The target is a DNA-binding protein from Eubacteriales.

Target sequence: MSKSEKLPENIKPEMIGEKRYVRISEGARRYSVSPNTFRMMAAEAHAIIHVRRIVLIDTKMIDEYLEAFREE

Starting antibody Fv, with each chain numbered sequentially: VH: QVQLVQSGAEVKKPGASVKVSCKASGYSLRYSVFSWVRQAPGQGIEWMGWINFEDGLTNYAQKVQGRVTMTTDRSTSTAYMDLRSLRSDDTAVYYCARAKGAYLFGELVIIPISVWGQGTTVTVSS VL: DVVMTQSPLSLPVTLGQPASISCRSSQSLLDSDGDNLLNWFQQRPGQSPRRLIYKASNRSSGVPDRFSGSGSGTDFTLKISRVEAEDVGFYYCMQDFDYRYTFGGGTKVEIK

The two are predicted to dock like this:
Amino acid sequence: MSKSEKLPENIKPEMIGEKRYVRISEGARRYSVSPNTFRMMAAEAHAIIHVRRIVLIDTKMIDEYLEAFREE
Amino acid sequence: QVQLVQSGAEVKKPGASVKVSCKASGYSLRYSVFSWVRQAPGQGIEWMGWINFEDGLTNYAQKVQGRVTMTTDRSTSTAYMDLRSLRSDDTAVYYCARAKGAYLFGELVIIPISVWGQGTTVTVSS
Amino acid sequence: DVVMTQSPLSLPVTLGQPASISCRSSQSLLDSDGDNLLNWFQQRPGQSPRRLIYKASNRSSGVPDRFSGSGSGTDFTLKISRVEAEDVGFYYCMQDFDYRYTFGGGTKVEIK
């Protein structure tokens, strides 16, 4: 029996377009980095959300973090 | 955009201290490094140090090491520079400046200073 | 600390003519990524400094095309291709190579 957990049902509006909350593998692909790099970025960005066994990454926090490295 | 507004002019006697504030406004300031510089009348610009807003890490110029304390207040988005044991050669315009900075792989990465406060004149005279 | 040396100290220029300011560092500002960590600032009379150039040659947002930076290692140049009246003021180089910033002594640009 799979032990995977579903995303909380109240995370709906962002799923129509670009998801705000992603798993590490999806985020790594979206941001063009390795999964290890994305996890490090998520930790530094304070973007990691734990819901029981589910780990979700708040991409709004990732985007705010990345702006710190934007040159003019 | 980020804007920096500093506290008003100060007149002090030798031996006193001064605390200059730098209030940042705009959106998200978590990833900020605030530098303090000063400019004596008719002189060039002298760096005094910086403070990382997120964790309070400081780096002070050797000339003011031991006399300066830099702090932040996250609730008011304000950086402070406290200079003690004032001397007449501390008379200057004091500027705060903001750079972006964030940790990447445990190392603080700082993007060059792009925003300056309006300056605070501090006059030290007997 | 890294010492920054600017020349000239004073630069009177004719309106519409080019201006060139030199900055030399006591050590190389070239980092391991191949970037030269040298900035140029403008300070107009009575105003706070404003960044013109970062990483030796990149113009900051809103800076006119007449400003350009060049150089590598220890020798850097700021050029103004055609000086305008609004360019009067002081110009400073600053290194941010070692997280301990140091400024050049400044160059006063004025219209003759």
């Amino acid at each position: 029996m799979s032990k995977s957990e579903k995303l909380p049902e109240n995370i709906k509006p962002e799923m129509i377009g670009e998801k705000r909350y992603v798993r590490i593998s999806e985020g790594a692909r979206r941001y063009s980095v390795s999964p290890n790099t994305f996890r490090m970025m998520a930790a530094e960005a304070h973007a990691i959300i734990h819901v029981r066994r589910i780990v979700l990454i708040d991409t709004k926090m990732i985007d705010e973090y990345l702006e710190a490295f934007r040159e003019e | 955009q980020v804007q920096l507004v500093q506290s008003g002019a100060e007149v002090k006697k030798p031996g006193a201290s001064v605390k200059v504030s730098c209030k940042a406004s705009g959106y998200s300031l978590r990833y900020s490094v605030f530098s303090w510089v000063r400019q004596a009348p008719g002189q060039g610009i002298e760096w005094m140090g910086w403070i990382n807003f997120e964790d309070g890490l400081t780096n002070y110029a050797q000339k003011v090491q031991g006399r300066v304390t830099m702090t932040t207040d996250r609730s008011t988005s304000t950086a402070y520079m406290d200079l003690r044991s004032l001397r007449s050669d501390d008379t200057a315009v004091y500027y705060c400046a903001r750079a972006k900075g964030a940790y990447l792989f445990g190392e603080l990465v700082i993007i060059p200073i792009s925003v300056w406060g309006q300056g605070t004149t501090v006059t030290v005279s007997s | 600390d890294v010492v920054m040396t600017q020349s000239p100290l004073s630069l009177p220029v004719t309106l519409g003519q080019p201006a060139s300011i030199s900055c030399r560092s006591s050590q190389s500002l070239l980092d391991s990524d191949g970037d030269n960590l040298l900035n140029w600032f403008q300070q107009r009379p009575g105003q706070s400094p404003r960044r013109l150039i970062y990483k030796a040659s990149n113009r900051s947002s809103g800076v006119p095309d007449r400003f350009s930076g060049s150089g590598s290692g220890t020798d850097f140049t700021l050029k103004i291709s055609r000086v305008e009246a609004e360019d009067v003021g002081f110009y400073y180089c600053m290194q941010d190579f070692d997280y301990r910033y140091t400024f050049g002594g400044g160059t006063k640009v004025e219209i003759k």

All structures and binding effects described here come from a model, and experiments might tell a different story.

The first variant carries heavy-chain Y103R, and computed binding stays about level. Tyr103, in CDR-H3, hydrogen-bonds to the target's Tyr65 through its backbone, and arginine keeps that bond. A backbone interaction can survive a very different side chain, which probably explains the tolerance. Light-chain Lys55 stops resting against the target's Glu71, at no evident cost. The starting sequence remains the working design.

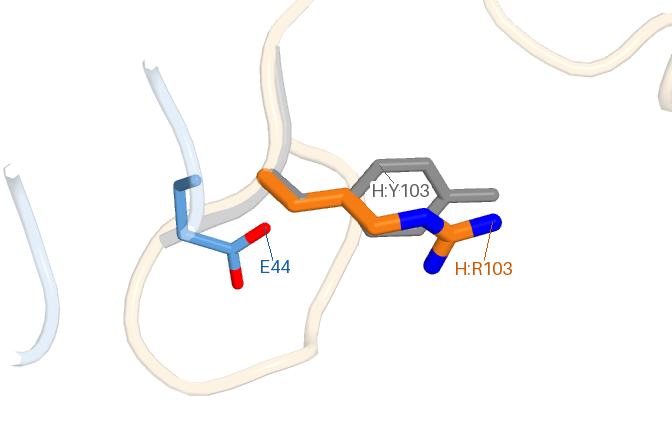
Heavy-chain Y103R near the target's Glu44, with the old side chain in gray, the new one in orange and target residues in blue. The close-ups each come from a single predicted structure, whose polar contacts are dashed; the text follows the consensus of the predictions, so the two can differ.

Heavy-chain S114N is predicted to be harmless, but brings no gain. Ser114, also in CDR-H3, only grazes Glu72, the last residue of the target sequence, and asparagine does the same. One small polar side chain replaces another without forming anything new, and the change is left out.

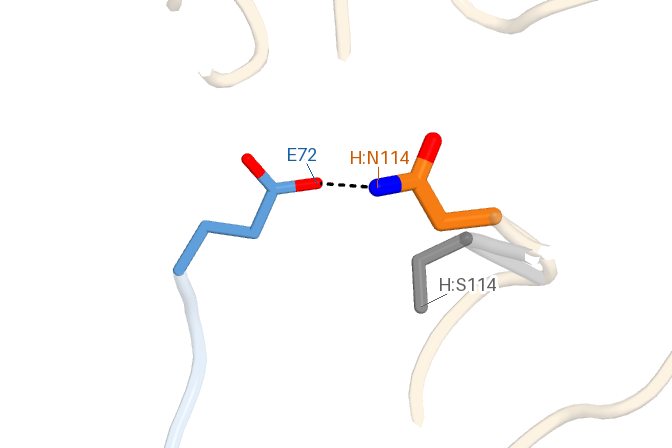
Heavy-chain S114N beside the target's Glu72.

Heavy-chain E54T and F105R, together with light-chain Y54F and S60D, rank far worse. The model cannot place this variant on the target with confidence, so only the old contacts offer clues. Heavy-chain Glu54 hydrogen-bonds to the target's His46, and Phe105 lies against Thr37 and Met40 on a target helix. Light-chain Tyr54 rests on the target's Glu71 and Glu72, while Ser60 just brushes Glu72. A charged arginine may suit the methionine surface poorly, and an aspartate near Glu72 could be repelled, but no single change can be blamed. None is kept.

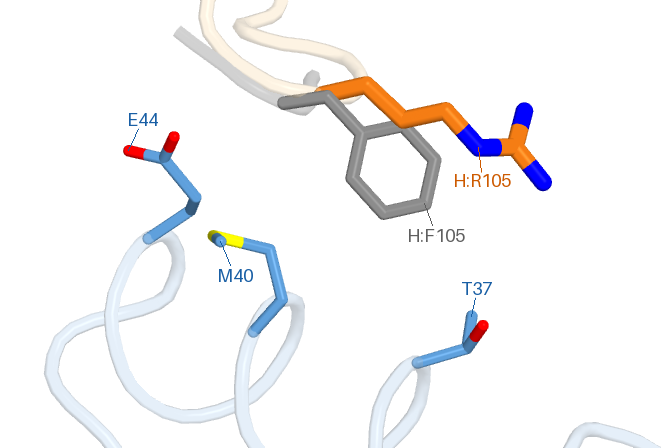
Heavy-chain F105R, laid onto the earlier design's pose, with the target's Thr37, Met40 and Glu44.

With heavy-chain L104F, computed binding goes up sharply. Leu104 in CDR-H3 touches only the target's Phe69. Phenylalanine keeps that contact and also reaches Thr37 and Met40, bridging two helical stretches of the target. The likely benefit is that a broad aromatic ring covers more of this largely nonpolar patch than leucine can.

The surroundings adjust too. Heavy-chain Tyr103 settles against the target's Glu44, and heavy-chain Lys100 gains a salt bridge with Glu72, while light-chain Arg51 trades its own salt bridge to Glu72 for a hydrogen bond to that residue's backbone. This variant becomes the working design.

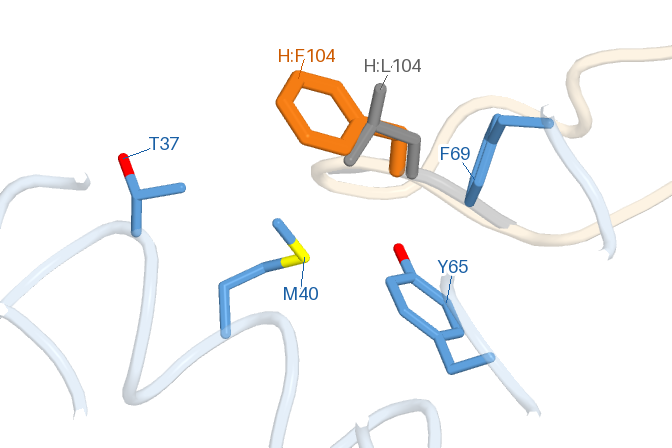
Heavy-chain L104F with the target's Thr37, Met40, Tyr65 and Phe69.

The next variant combines heavy-chain R30K, Y31M, E54L and I111G, and it comes out behind in the prediction. In CDR-H1, Arg30 hydrogen-bonds to the target's His46 and the backbone of Ala45, whereas lysine finds no stable partner. Tyr31 lies across the target's Glu64, Tyr65 and Ala68, but methionine retains only Tyr65. Leu54 in CDR-H2 still touches His46, though its side chain cannot hydrogen-bond, and Gly111 in CDR-H3 gives up the contact with Phe69.

A few contacts appear elsewhere, including heavy-chain Tyr27 against the target's Glu64, while others fade. With several parts of the interface thinned at once, the loss cannot be assigned to one change. The working design stays as it is.

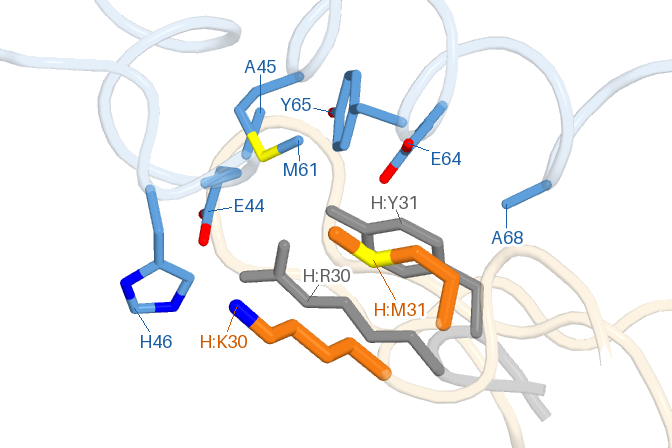
Heavy-chain Y31M and R30K with target residues including Ala45, His46, Glu64, Tyr65 and Ala68.

On its own, heavy-chain I111G ranks about the same as the working design. Glycine has no side chain to lay against the target's Phe69, heavy-chain Lys100 loses its bonds to Arg70 and Glu72, and light-chain Asp35 comes close to the like-charged Glu71. These contacts would suggest a penalty, so they do not explain the result. Isoleucine seems dispensable here, and its removal alone is unlikely to account for the previous drop. Glycine is not adopted.

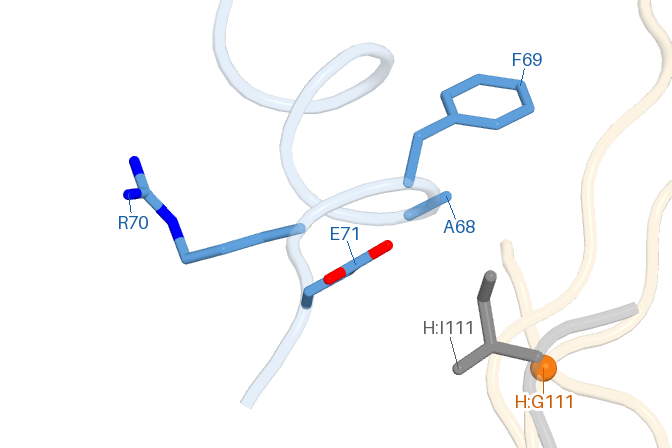
Heavy-chain I111G with the target's Ala68, Phe69, Arg70 and Glu71.

At the same position, heavy-chain I111K is predicted to bind more tightly. Like isoleucine, lysine touches the target's Phe69, but it also hydrogen-bonds to that residue's backbone and forms a salt bridge with Glu71. Its hydrocarbon stem and charged tip plausibly suit a spot where an aromatic ring borders an acidic tail. Light-chain Tyr54 and Ser61 gain hydrogen bonds to the target's Glu72, while heavy-chain Lys100 and light-chain Arg51 lose bonds to the tail, so the benefit may reflect this wider rearrangement. Lys111 joins Phe104 in the working design.

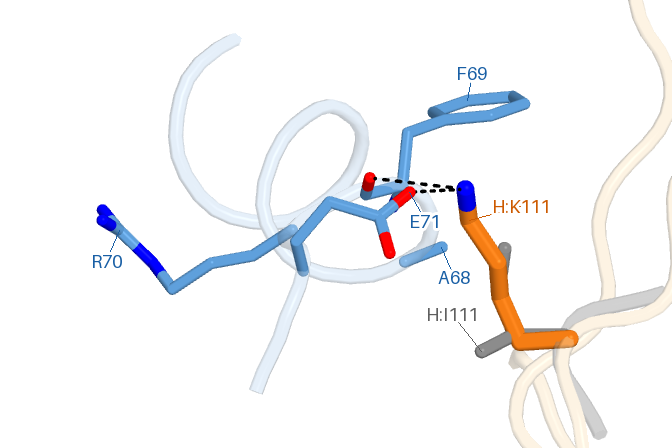
Heavy-chain I111K with the target's Ala68, Phe69, Arg70 and Glu71.

Heavy-chain R30K, now tested alone, leaves computed binding essentially unchanged. Arg30 hydrogen-bonds to the target's His46 and to the backbone of Glu44 and Ala45, whereas lysine merely skims Ala45, Met61 and Glu64. Those bonds look substantial, yet they apparently contribute little overall, perhaps because exposed polar groups can bond to water instead. The working design keeps arginine.

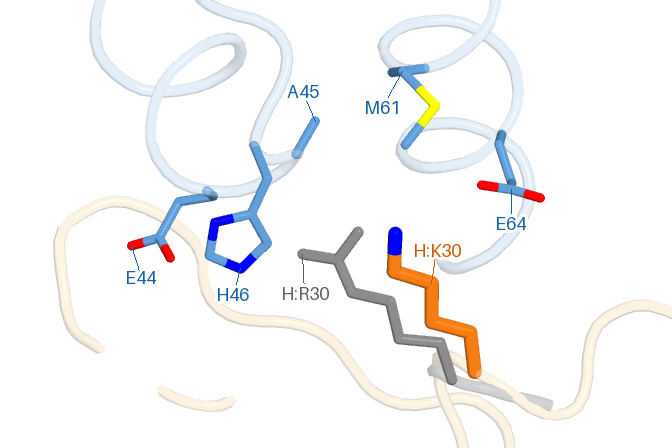
Heavy-chain R30K with the target's Glu44, Ala45, His46, Met61 and Glu64.

A variant with heavy-chain R30K, F53L, E107K and K111L comes out ahead in the prediction. This time Lys30 forms a salt bridge with the target's Glu64 in place of arginine's bonds around His46. Leu111 loses lysine's salt bridge and hydrogen bond but lies against both Phe69 and Glu71, so a positive charge is not required there. Position 53 in CDR-H2 and position 107 in CDR-H3 make no lasting target contact before or after, although replacing glutamate with lysine could favor association with this glutamate-rich surface from a distance.

Elsewhere, heavy-chain Glu54 bonds to the target's His46, Arg98 pairs with Glu72, and Lys100 regains the backbone of Arg70. Light-chain Tyr54 and Ser61 let go of Glu72. Since R30K was neutral alone and the other changes are not tested separately, the credit belongs to the combination. All four enter the working design.

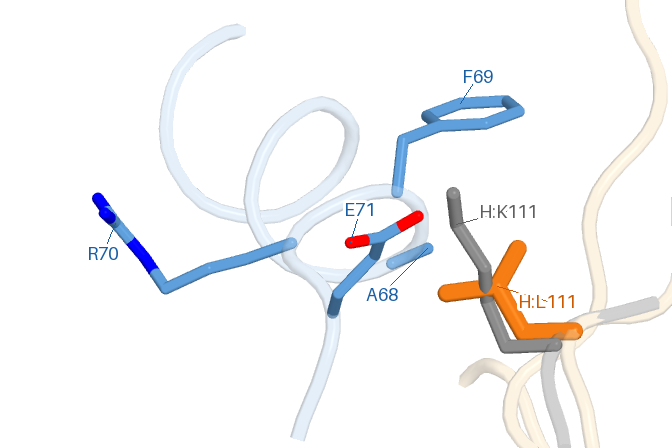
Heavy-chain K111L with the target's Ala68, Phe69, Arg70 and Glu71.

Computed binding goes down steeply with heavy-chain F104N, L111V and S114T plus light-chain Y54E. The small, polar Asn104 still touches the target's Phe69 but no longer reaches Met40. Val111 falls short of Glu71, and Thr114 lacks the hydrogen bond that Ser114 now makes to Glu72. In the light-chain framework, Glu54 loses tyrosine's contact with Glu71 and brings a negative charge toward the acidic tail. The salt bridges from heavy-chain Lys30 and Arg98 also disappear. Given the earlier gain from L104F, losing that ring is a reasonable suspect, though it is not isolated here. The variant is set aside.

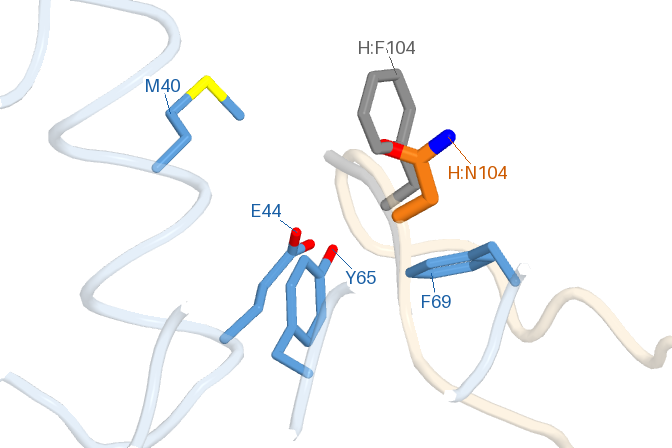
Heavy-chain F104N with the target's Met40, Glu44, Tyr65 and Phe69.

Heavy-chain L57E, A99S and L111Q with light-chain D98Q rank level with the working design. Only position 111 is in steady contact with the target, and glutamine there keeps Phe69 while losing Glu71. Light-chain Tyr54 also slips off Glu71. Unless opposing effects cancel, neither of these contacts with Glu71 is critical, and position 111 again appears accommodating. Nothing is carried forward.

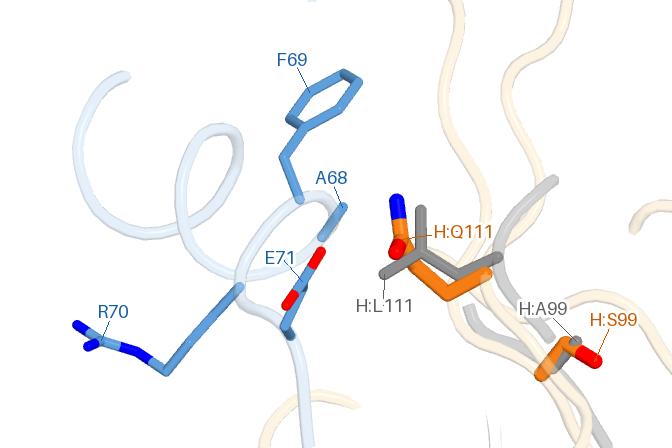
Heavy-chain L111Q and A99S with the target's Ala68, Phe69, Arg70 and Glu71.

Heavy-chain Y31P and S114K, combined with light-chain Y54Q and K55G, are predicted to be very harmful. No reliable binding pose emerges, so the new contacts are unknown. The changes remove the Tyr31 ring from the target's Glu64, Tyr65 and Ala68, and replace the serine that bonds to Glu72. They also take away both light-chain partners of Glu71, the Tyr54 ring and the Lys55 salt bridge. Proline could distort CDR-H1 as well. Any of these might contribute, and the working design is retained.

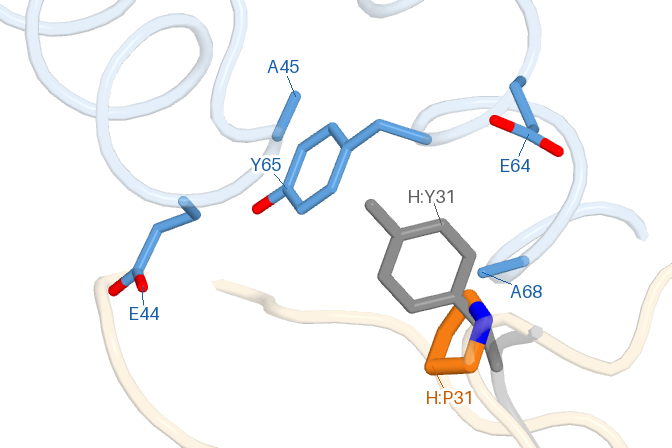
Heavy-chain Y31P, laid onto the earlier design's pose, with the target's Glu44, Ala45, Glu64, Tyr65 and Ala68.

For heavy-chain F105Y, the prediction hardly moves. Tyrosine preserves the ring's contact with the target's Thr37 and Met40 and adds hydrogen bonds to the side chain and backbone of Thr37. A hydroxyl must shed water to make such bonds, which may offset their value. Either ring appears to serve, and Phe105 stays.

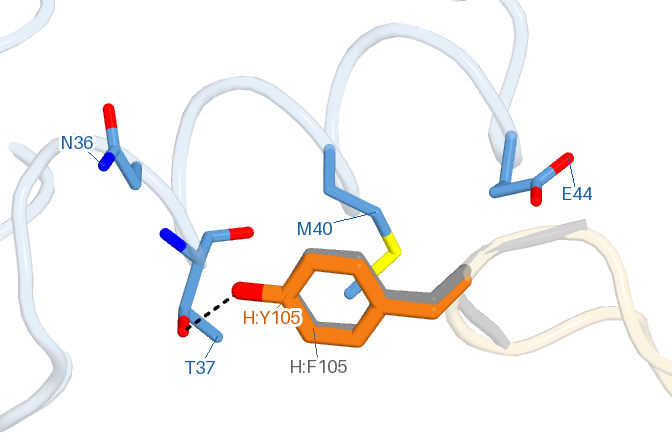
Heavy-chain F105Y with the target's Asn36, Thr37, Met40 and Glu44.

The variant with heavy-chain K30R, E54L and F104L and light-chain D98T is predicted to bind more weakly. Arg30 touches the target's Glu64 without lysine's salt bridge, and Leu54 only brushes His46, where glutamate made a hydrogen bond. Leu104 keeps Phe69 but loses Met40. Light-chain position 98 has no steady contact with either side chain. The result agrees with the earlier preference for phenylalanine over leucine at 104, though the other changes may share the cost. These changes are dropped.

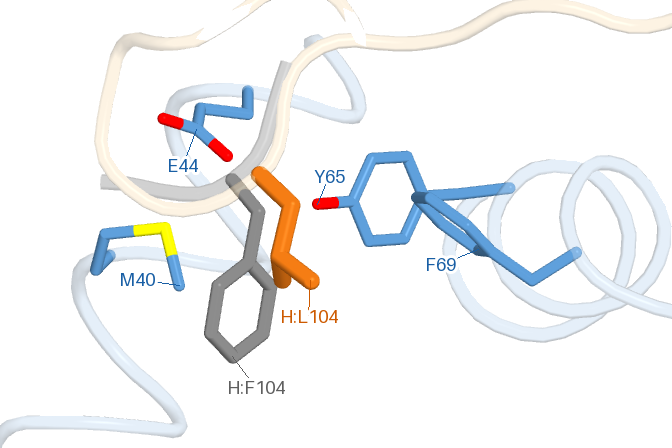
Heavy-chain F104L with the target's Met40, Glu44, Tyr65 and Phe69.

Heavy-chain S114Y comes out neither ahead nor behind in the prediction. Tyrosine leans against the target's Glu72 without serine's hydrogen bond, and heavy-chain Arg98 loses its salt bridge to the same residue. Contacts with this terminal glutamate have shifted repeatedly, which suggests that no particular arrangement is essential. Ser114 remains.

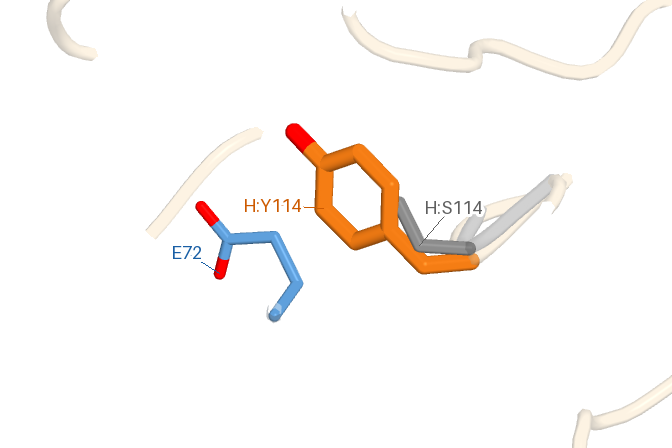
Heavy-chain S114Y beside the target's Glu72.

With heavy-chain Y31S, the design ranks far worse. Tyr31 spans the target's Glu64, Tyr65 and Ala68 along one helix, whereas serine reaches only Ala68. Neighboring heavy-chain Lys30 also loses its salt bridge with Glu64. Serine retains a hydroxyl, so the missing bulk and reach of the ring are the likely cause. This single change shows how much the prediction depends on position 31, and it fits the losses in the variants that carried methionine or proline there. Tyr31 is kept.

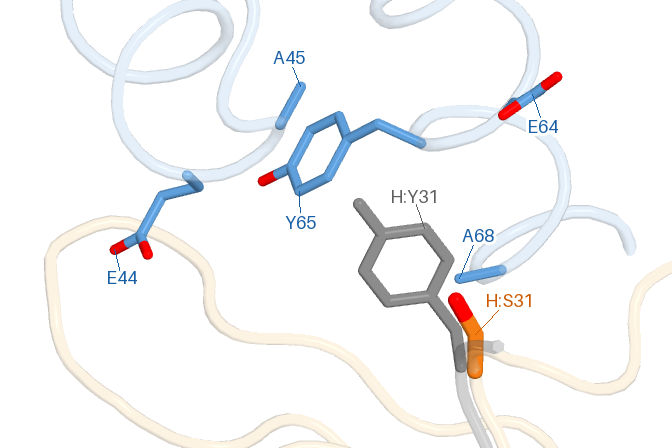
Heavy-chain Y31S with the target's Glu44, Ala45, Glu64, Tyr65 and Ala68.

The best design overall is the working design with heavy-chain R30K, F53L, L104F, E107K and I111L and an unchanged light chain. It ranks far better than the start, and its interface is predicted with confidence.

Final sequences: VH: QVQLVQSGAEVKKPGASVKVSCKASGYSLKYSVFSWVRQAPGQGIEWMGWINLEDGLTNYAQKVQGRVTMTTDRSTSTAYMDLRSLRSDDTAVYYCARAKGAYFFGKLVILPISVWGQGTTVTVSS VL: DVVMTQSPLSLPVTLGQPASISCRSSQSLLDSDGDNLLNWFQQRPGQSPRRLIYKASNRSSGVPDRFSGSGSGTDFTLKISRVEAEDVGFYYCMQDFDYRYTFGGGTKVEIK

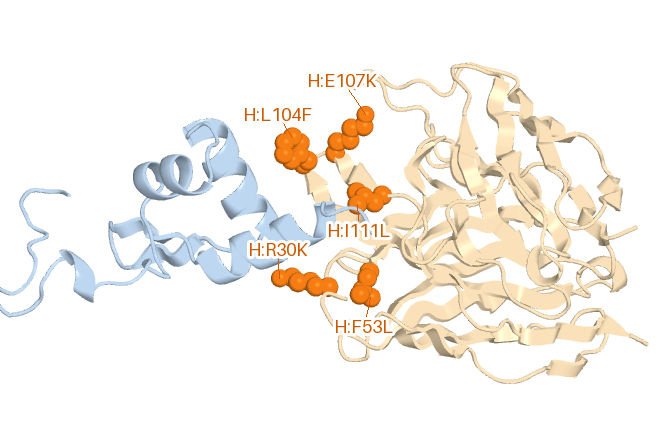
The final complex, with the target in pale blue, the binder in pale orange and side chains that differ from the start as orange spheres.

Against this target, the predictions most clearly favor aromatic side chains covering the helical surface. Heavy-chain Tyr31 lies across the target's Glu64, Tyr65 and Ala68, and heavy-chain Phe104 bridges Met40 and Phe69. Beside it, either phenylalanine or tyrosine at heavy-chain 105 covers Thr37 and Met40, while Ala102 and Val109 complete the nonpolar contact around Phe69.

Around that core, the favored design meets the target's glutamates with positive charges: heavy-chain Lys30 at Glu64, heavy-chain Arg98 and Lys100 at Glu72, and light-chain Lys55 at Glu71. Heavy-chain Glu54 hydrogen-bonds to His46. The evidence for any one of these polar contacts is weaker, and several come and go at little computed cost. Heavy-chain positions 103, 111 and 114 tolerate variety, with lysine at 111 predicted to be helpful and leucine present in the best combination.

The predictions argue most strongly against shrinking heavy-chain Tyr31 or Phe104. They also suggest caution with a charge at heavy-chain 105, with replacing heavy-chain Glu54 or light-chain Tyr54, and with adding acidic residues near the target's tail, although those changes were tested only in combinations.